# Mutating a nanobody against a DUF721 domain-containing protein

The target was a DUF721 domain-containing protein from a Saprospirales bacterium.

Target sequence: MFHKKYNDRKISEVLDEFIQKNKRIQIHHELKLIQDAWKSEMGDMINGYTSKFFIKHGKLEITLTSAPLRAELSMSKPKVIKLLNEKIGYHIIKEIVLR

Starting nanobody, numbered sequentially rather than by an antibody scheme: QVQLVQSGGGLVQAGGSLRLSCAASVRISSFIIMGWYRQAPGKQRELVADIFVSGLALYADSGKGRFTISRDNAKNTVYLQMNRLKPEDTAVYYCHASPGFSSKGAAWGQGTQVTVSS

In silico complex, binder last:
Amino acid sequence: MFHKKYNDRKISEVLDEFIQKNKRIQIHHELKLIQDAWKSEMGDMINGYTSKFFIKHGKLEITLTSAPLRAELSMSKPKVIKLLNEKIGYHIIKEIVLR
Amino acid sequence: QVQLVQSGGGLVQAGGSLRLSCAASVRISSFIIMGWYRQAPGKQRELVADIFVSGLALYADSGKGRFTISRDNAKNTVYLQMNRLKPEDTAVYYCHASPGFSSKGAAWGQGTQVTVSS
């Protein structure tokens, strides 16, 4: 049985919930695009050392389980950003933090 | 345009060693990664080792501790030293050179057969 009690909530609160849900959906889609591009462009070895992705406001955080690889890629961040954005087709990534 | 010429390989008994060579027609400092893949009959091509232009070497688990990849910029050559070889190392070994971080868009060598007898 559906319960409808829209009178108990302000319209602004319902709109805010809708907006936040859409933001979460958009972030999820962006992460999927980024993860697919990373898998495609970074190869099997680097992917084997990659464990976690997070993005907020164009800042992509990537967790690598190899400190030497983290240092290596840190010296090539602009090239990595270019490769990923070109593969995605959009300029989603503005900076990369390797953890 | 870029040519990679492989040498080395052949038949060796289990426990033996081989060194594979991969000579490039251009300066190897122009590639971000060079390395080897291998393919056994009926299997997918799998990564063995990569070496970055910086000298950082990364190894797949199958050869870790037994294989060593190295580079000689003066000879435009990358080497794969394979020690304590096992029958499961039997495959065609392909070197690659890439301007990116993967084998995508890479130049490939012609392949070298390595056969390890028990």

All structures and binding changes described here were computed predictions, not laboratory measurements.

## Step 1: Phe101→Val

The binder's Phe101, in CDR3, lay against the target's Met42, Ile46, Leu73, Ser76 and Val80, a largely hydrophobic patch. In the computational screen, Phe101→Val was predicted to weaken binding greatly, so the starting design remained the parent sequence, the best so far and the basis for the next mutation. The variant had no reliable binding geometry. Valine, short and branched near the backbone, probably could not reach into the patch.

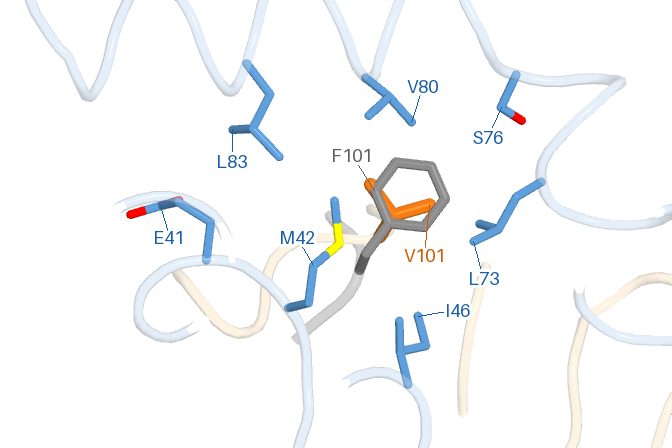
Phe101→Val, with the old side chain gray, the new one orange and target residues blue, including Met42, Ile46, Leu73 and Val80. In every panel, a dashed line is a polar contact in that particular model; a bond that most other predictions lack is treated as absent in the text.

## Step 2: Phe52→Lys

In CDR2, Phe52 rested on the target's helical Leu69 and Glu72. The prediction for Phe52→Lys was a large loss of binding, and the mutation was dropped. The complex could not be modelled with confidence. Any attraction between lysine and Glu72 presumably failed to repay the loss of aromatic packing.

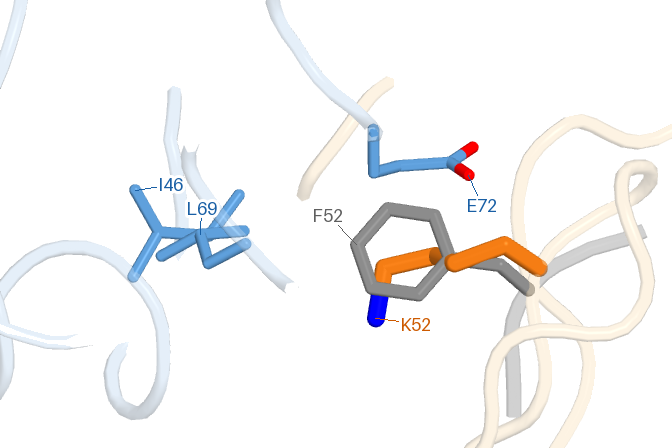
Phe52→Lys beside the target's Ile46, Leu69 and Glu72.

## Step 3: Phe101→Met and Lys104→Tyr

Phe101 covered the hydrophobic patch, while its CDR3 neighbor Lys104 formed a salt bridge with the target's Glu41 and sat near its Lys87. The double variant was predicted to engage the target far less strongly than the parent sequence did, and was discarded. No dependable pose emerged. Losing the ring, the salt bridge or both could have been responsible.

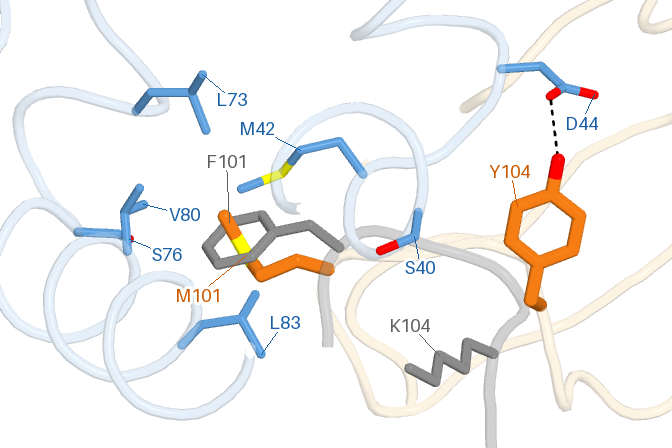
Phe101→Met and Lys104→Tyr with target residues including Ser40, Met42, Asp44 and Leu73.

## Step 4: Ile32→Arg

Ile32, in CDR1, leaned on the target's Lys79. Ile32→Arg was computed to be favorable for binding and entered the parent sequence. The arginine hydrogen-bonded to the target's Ser76. This polar contact apparently outweighed the cost of bringing a positive charge close to Lys79.

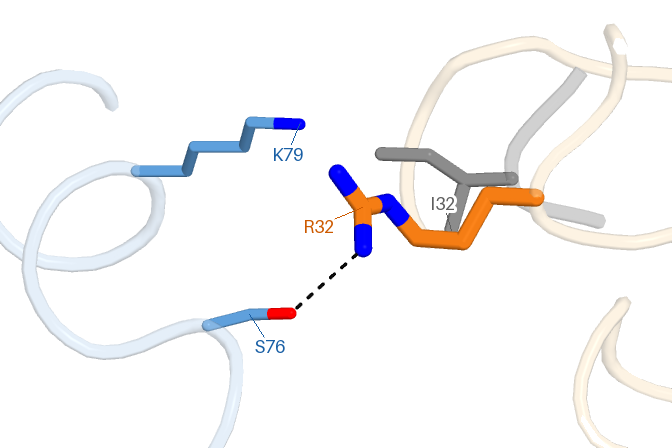
Ile32→Arg next to the target's Ser76 and Lys79.

## Step 5: Asp50→Val

Asp50, in CDR2, only grazed the target's Met45. Had Asp50→Val been adopted, the target would have been held far more weakly, according to the prediction. The variant could not be placed reliably, and so faint an original contact did not explain the loss.

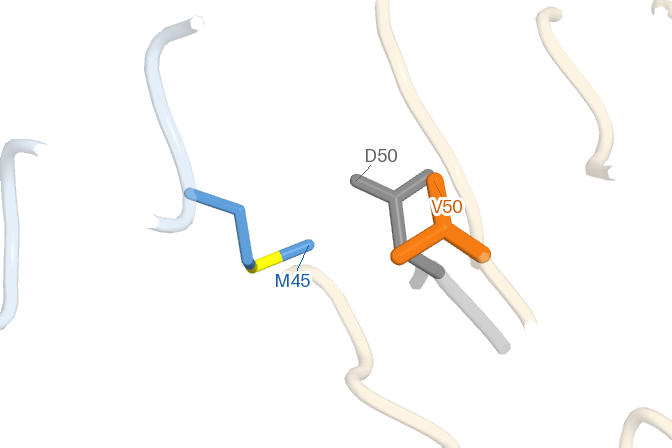
Asp50→Val near the target's Met45.

## Step 6: Arg32→Ile and Asp50→Pro

The binder's Arg32 bonded to the target's Ser76, and Asp50 brushed the target's Met45. The screen predicted that these mutations together would weaken binding, so the parent sequence stood. Ile32 returned to the target's Lys79 and Pro50 settled against Met45, while the binder's framework Leu47 lost contact with the target's Asp44. Undoing step 4 probably contributed, but proline's own effect was not isolated.

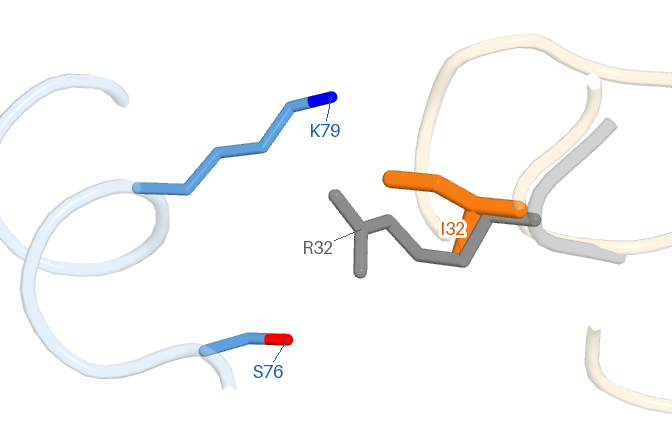
Arg32→Ile with the target's Ser76 and Lys79.

## Step 7: Ser54→Glu and Ser102→Asp

Ser54 in CDR2 hydrogen-bonded to the target's Glu72, and Ser102 in CDR3 skimmed its Glu41, Met42 and Gly43. The computed verdict was a large loss of binding, and neither mutation was kept. There was no trustworthy pose to inspect. Each mutation put a carboxylate near a target glutamate, making repulsion a plausible cause at either site.

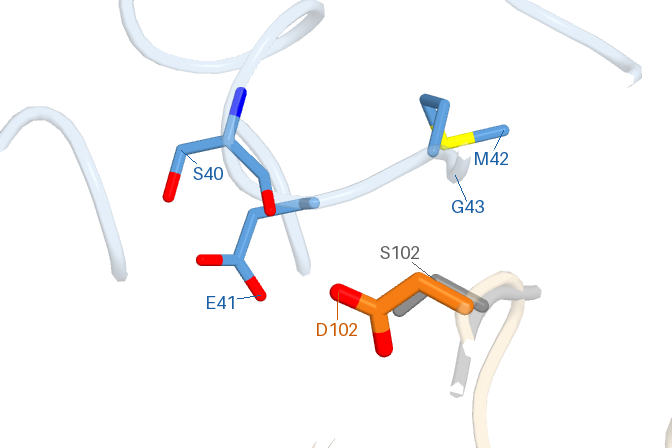
Ser102→Asp alongside the target's Ser40, Glu41, Met42 and Gly43.

## Step 8: Phe101→Ala and Ser102→Lys

In the parent sequence, Phe101 spanned the target's hydrophobic patch as far as Leu83, while Ser102 lay lightly against the target's Glu41 to Gly43. This variant was expected to engage the target much less strongly and was set aside. Its placement was uncertain. Cutting the ring back to a methyl group probably hurt, as shortening it had in step 1, though the lysine may also have mattered.

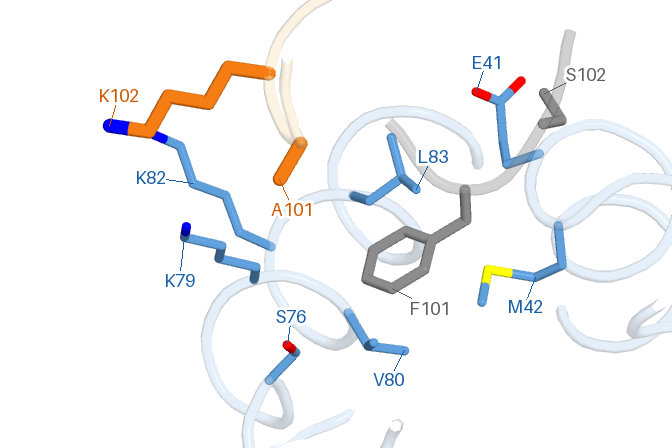
Phe101→Ala and Ser102→Lys laid onto the earlier design's pose, with target residues including Glu41, Met42, Val80 and Leu83.

## Step 9: Phe101→Leu

Phe101 contacted the target's Met42, Ile46, Leu73, Ser76, Val80 and Leu83. Phe101→Leu was modelled as unfavorable for binding, and phenylalanine stayed. Leucine still reached Met42, Ile46 and Leu73 but let go of the rest. The binder's Arg32 gained a salt bridge with the target's Glu72 and no longer sat close to Lys79, which seemingly did not offset the lost packing in this background.

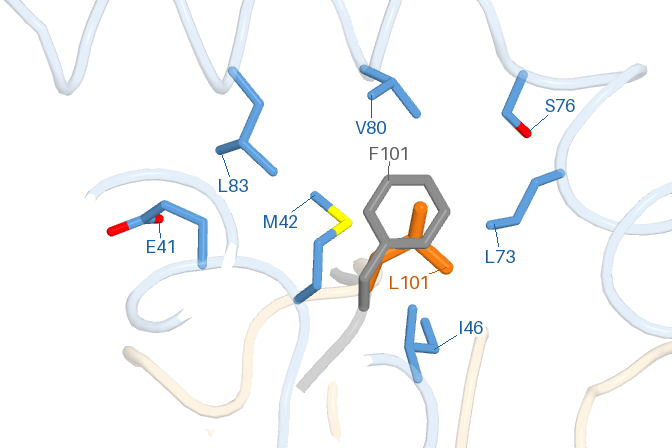
Phe101→Leu among the target's Met42, Ile46, Leu73, Ser76, Val80 and Leu83.

## Step 10: Lys104→Asn

The binder's Lys104 lay against the target's Glu41 in a salt bridge, with the target's Lys87 nearby. With Lys104→Asn, the target was predicted to be held about equally tightly, so the parent sequence was retained. Asn104 hydrogen-bonded to the backbone of the target's Ser40. Elsewhere, the binder's Tyr37 gained a hydrogen bond to the target's Asp44, and Phe101 lost touch with the target's Ser76. These changes may have balanced out, suggesting that the salt bridge was replaceable.

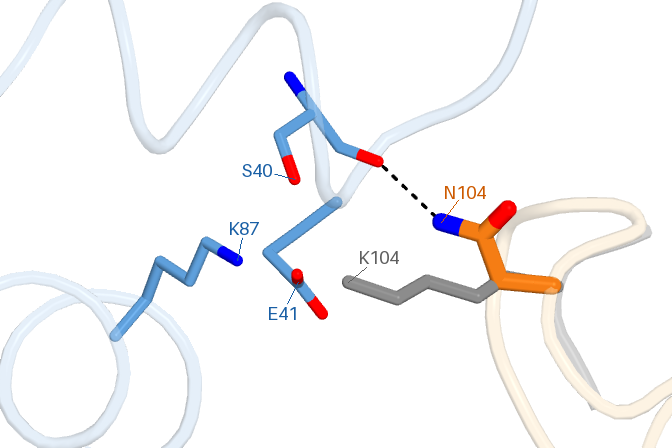
Lys104→Asn with the target's Ser40, Glu41 and Lys87.

## Step 11: Tyr59→Asp and Ser98→Thr

Tyr59 in CDR2 made glancing contact with the target's Met45 and Tyr49, whereas Ser98 in CDR3 had no consistent partner. In the screen, the pair was predicted to strengthen binding, and both mutations joined the parent sequence.

Asp59 used its backbone to hydrogen-bond to Tyr49, while Thr98 still made no lasting contact. The binder's Tyr37 now lay against the target's Asp44 and hydrogen-bonded to it, and the binder's Asp50 pressed on Met45. A closer fit along this target helix may explain the gain, though neither mutation could be credited alone.

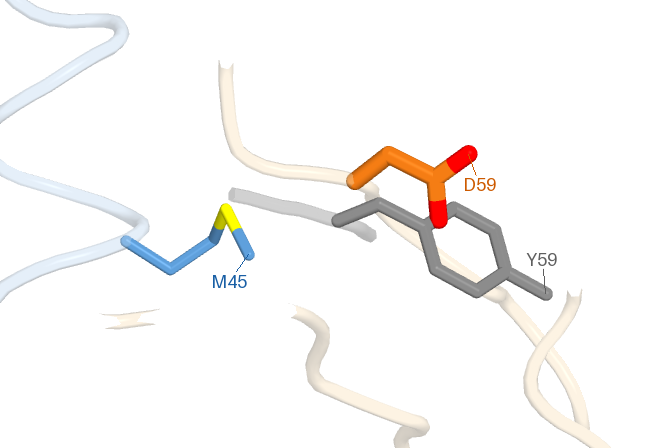
Tyr59→Asp near the target's Met45.

## Step 12: Phe101→Leu and Ser103→Lys

Phe101 occupied the hydrophobic patch, here also touching the target's Lys79, while Ser103 in CDR3 had no stable target contact. The binding prediction was a gain, and this variant became the parent sequence.

Leu101 touched only the target's Leu73. Lys103, however, formed a backbone-to-backbone hydrogen bond with the target's Glu41 and lay along its Met42–Gly43 loop. The binder's Ser102 gained hydrogen bonds to the backbone and side chain of Glu41, and Arg32 formed a salt bridge with the target's Glu72. Since leucine alone had fared worse in step 9, its value probably depended on its surroundings, including Lys103 and possibly the mutations from step 11.

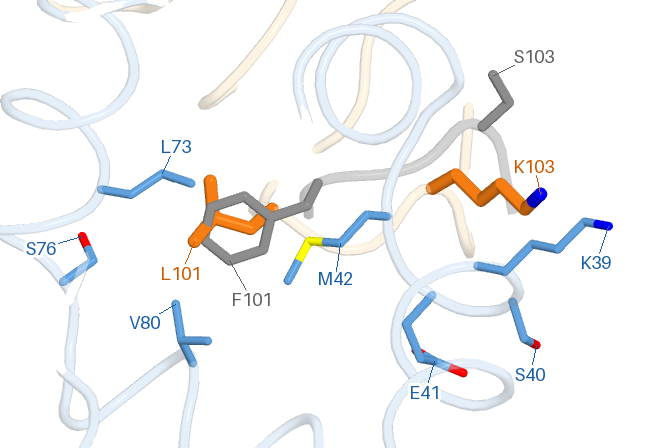
Phe101→Leu and Ser103→Lys with target residues including Glu41, Met42, Leu73 and Val80.

## Step 13: Leu101→Phe and Lys103→Pro

Leu101 rested on the target's Leu73, and Lys103 followed the target from Glu41 to Gly43. The variant was modelled to engage the target less strongly than the parent sequence did, and was not kept. Phe101 recovered broad hydrophobic contact, but Pro103 merely skirted Gly43. The binder's Ser102 lost its bonds to Glu41 and Arg32 lost its salt bridge, although Lys104 gained a hydrogen bond to the target's Ser40. Proline lacks a backbone NH and restricts loop shape, which may have disrupted the polar network.

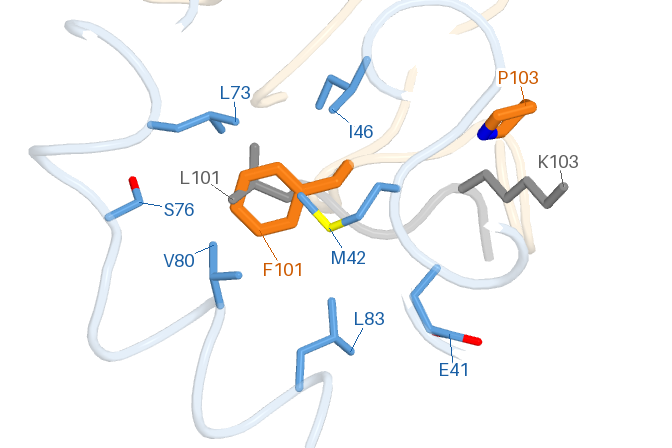
Leu101→Phe and Lys103→Pro beside target residues including Glu41, Met42, Ile46 and Leu73.

## Step 14: Leu58→Val and Ser102→Arg

Leu58 in CDR2 nestled against the target's Met45, Tyr49 and Leu69. Ser102 hydrogen-bonded to the target's Glu41 and touched its Leu83. The combination was computed to be strongly unfavorable for binding and was rejected.

Val58 no longer reached Leu69, and Arg102 traded serine's hydrogen bonds for salt bridges with the target's Glu41 and Glu86. The binder's Phe52 shifted from the target's Ile46 to Met45, while its Leu47 and Lys104 lost packing contacts. The new charge pairs apparently could not compensate for a poorer fit at one or both sites.

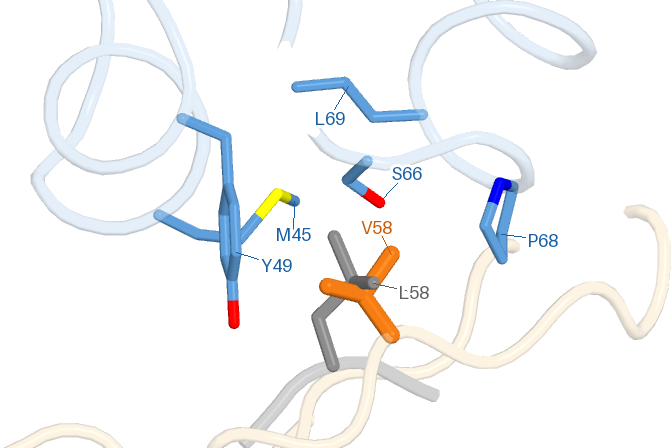
Leu58→Val with the target's Met45, Tyr49, Ser66, Pro68 and Leu69.

## Step 15: Asp50→Trp and Leu58→Ile

Both CDR2 residues touched the target's Met45, with Leu58 extending to its Tyr49 and Leu69. Adopting these mutations was expected to loosen the hold on the target, so the parent sequence stood. Trp50 and Ile58 kept those partners, and Ile58 added the target's Pro68.

Nearby, the binder's Ile33 and Tyr37 gained contacts with Met45, and its Arg45 formed a salt bridge with the target's Asp44. However, Asp44 lost its hydrogen bond from Tyr37 and its contact with the binder's Leu47, and Phe52 left the target's Ile46. The rearrangement may have reflected crowding by tryptophan or isoleucine's different branching.

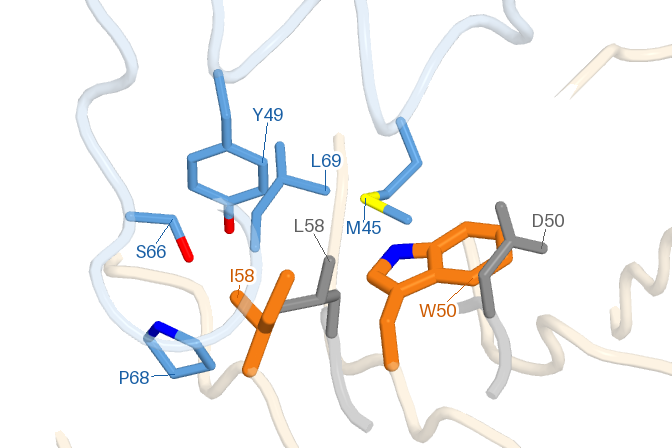
Asp50→Trp and Leu58→Ile near the target's Met45, Tyr49, Pro68 and Leu69.

## Step 16: Leu101→Phe and Ser102→Glu

Leu101 contacted the target's Leu73, while Ser102 bonded to the target's Glu41 and touched Leu83. The screen predicted much weaker binding, and the pair was discarded. Phe101 spread across the patch and made a backbone hydrogen bond with the target's Gly43, and the binder's Lys103 paired with the target's Asp44. Yet Glu102 made only marginal contacts, Arg32 lost its bonds to the target's Glu72 and Ser76, and Phe52 lost the target's Ile46. Repulsion between Glu102 and Glu41 was a plausible but unisolated cause.

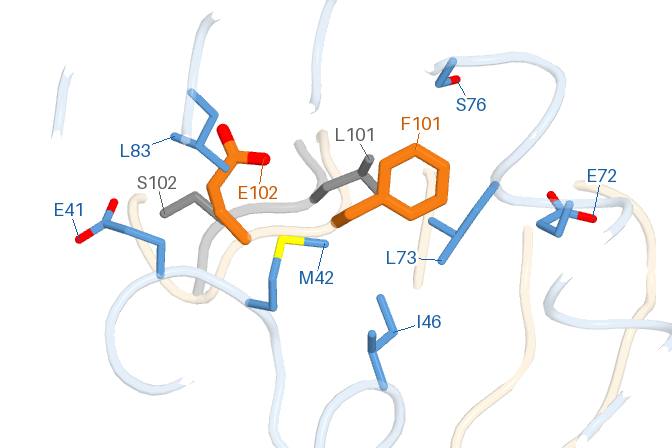
Leu101→Phe and Ser102→Glu with target residues including Glu41, Met42, Glu72 and Leu73.

## The final design and what the target wants

The best design came from step 12 and carried Ile32→Arg, Tyr59→Asp, Ser98→Thr, Phe101→Leu and Ser103→Lys. It was predicted to bind far better than the start, with a confidently modelled interface.

Final sequence: QVQLVQSGGGLVQAGGSLRLSCAASVRISSFRIMGWYRQAPGKQRELVADIFVSGLALDADSGKGRFTISRDNAKNTVYLQMNRLKPEDTAVYYCHATPGLSKKGAAWGQGTQVTVSS

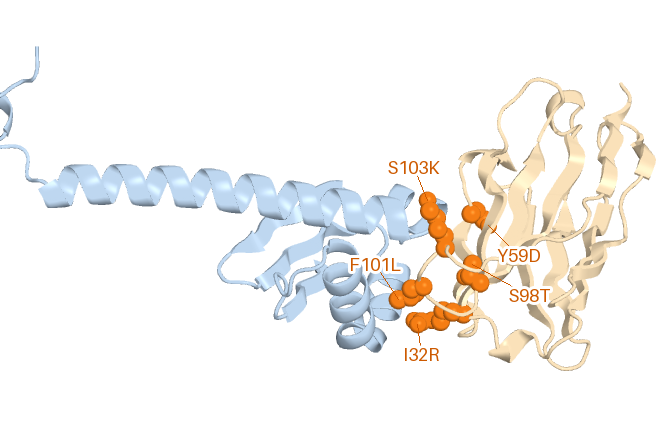
The final complex, with the target pale blue, the binder pale orange and side chains that differ from the start as orange spheres.

The predictions favored hydrophobic packing bordered by well-placed hydrogen bonds. The binder's aromatic Phe52 and aliphatic Leu47, Leu56 and Leu58 covered the target's helical surface around Met45, Ile46, Tyr49, Pro68 and Leu69. At the edges, a long, positive Arg32 reached the target's Glu72 and Ser76, the hydroxyl-bearing Ser54 and Tyr37 bonded to its Glu72 and Asp44 respectively, and the backbone of Asp59 met its Tyr49.

In CDR3, the predictions favored a sizeable hydrophobic residue at 101: phenylalanine in the original loop, or leucine together with Lys103, where a small, polar Ser102 and the loop backbone could bond to the target's Glu41.

They disfavored short side chains at binder position 101, lysine at 52 and valine at 50. Every variant with a charge at 102, glutamate at 54, proline at 103, another replacement at 50 or a β-branched residue at 58 also fared worse, although those mutations were only tested in pairs.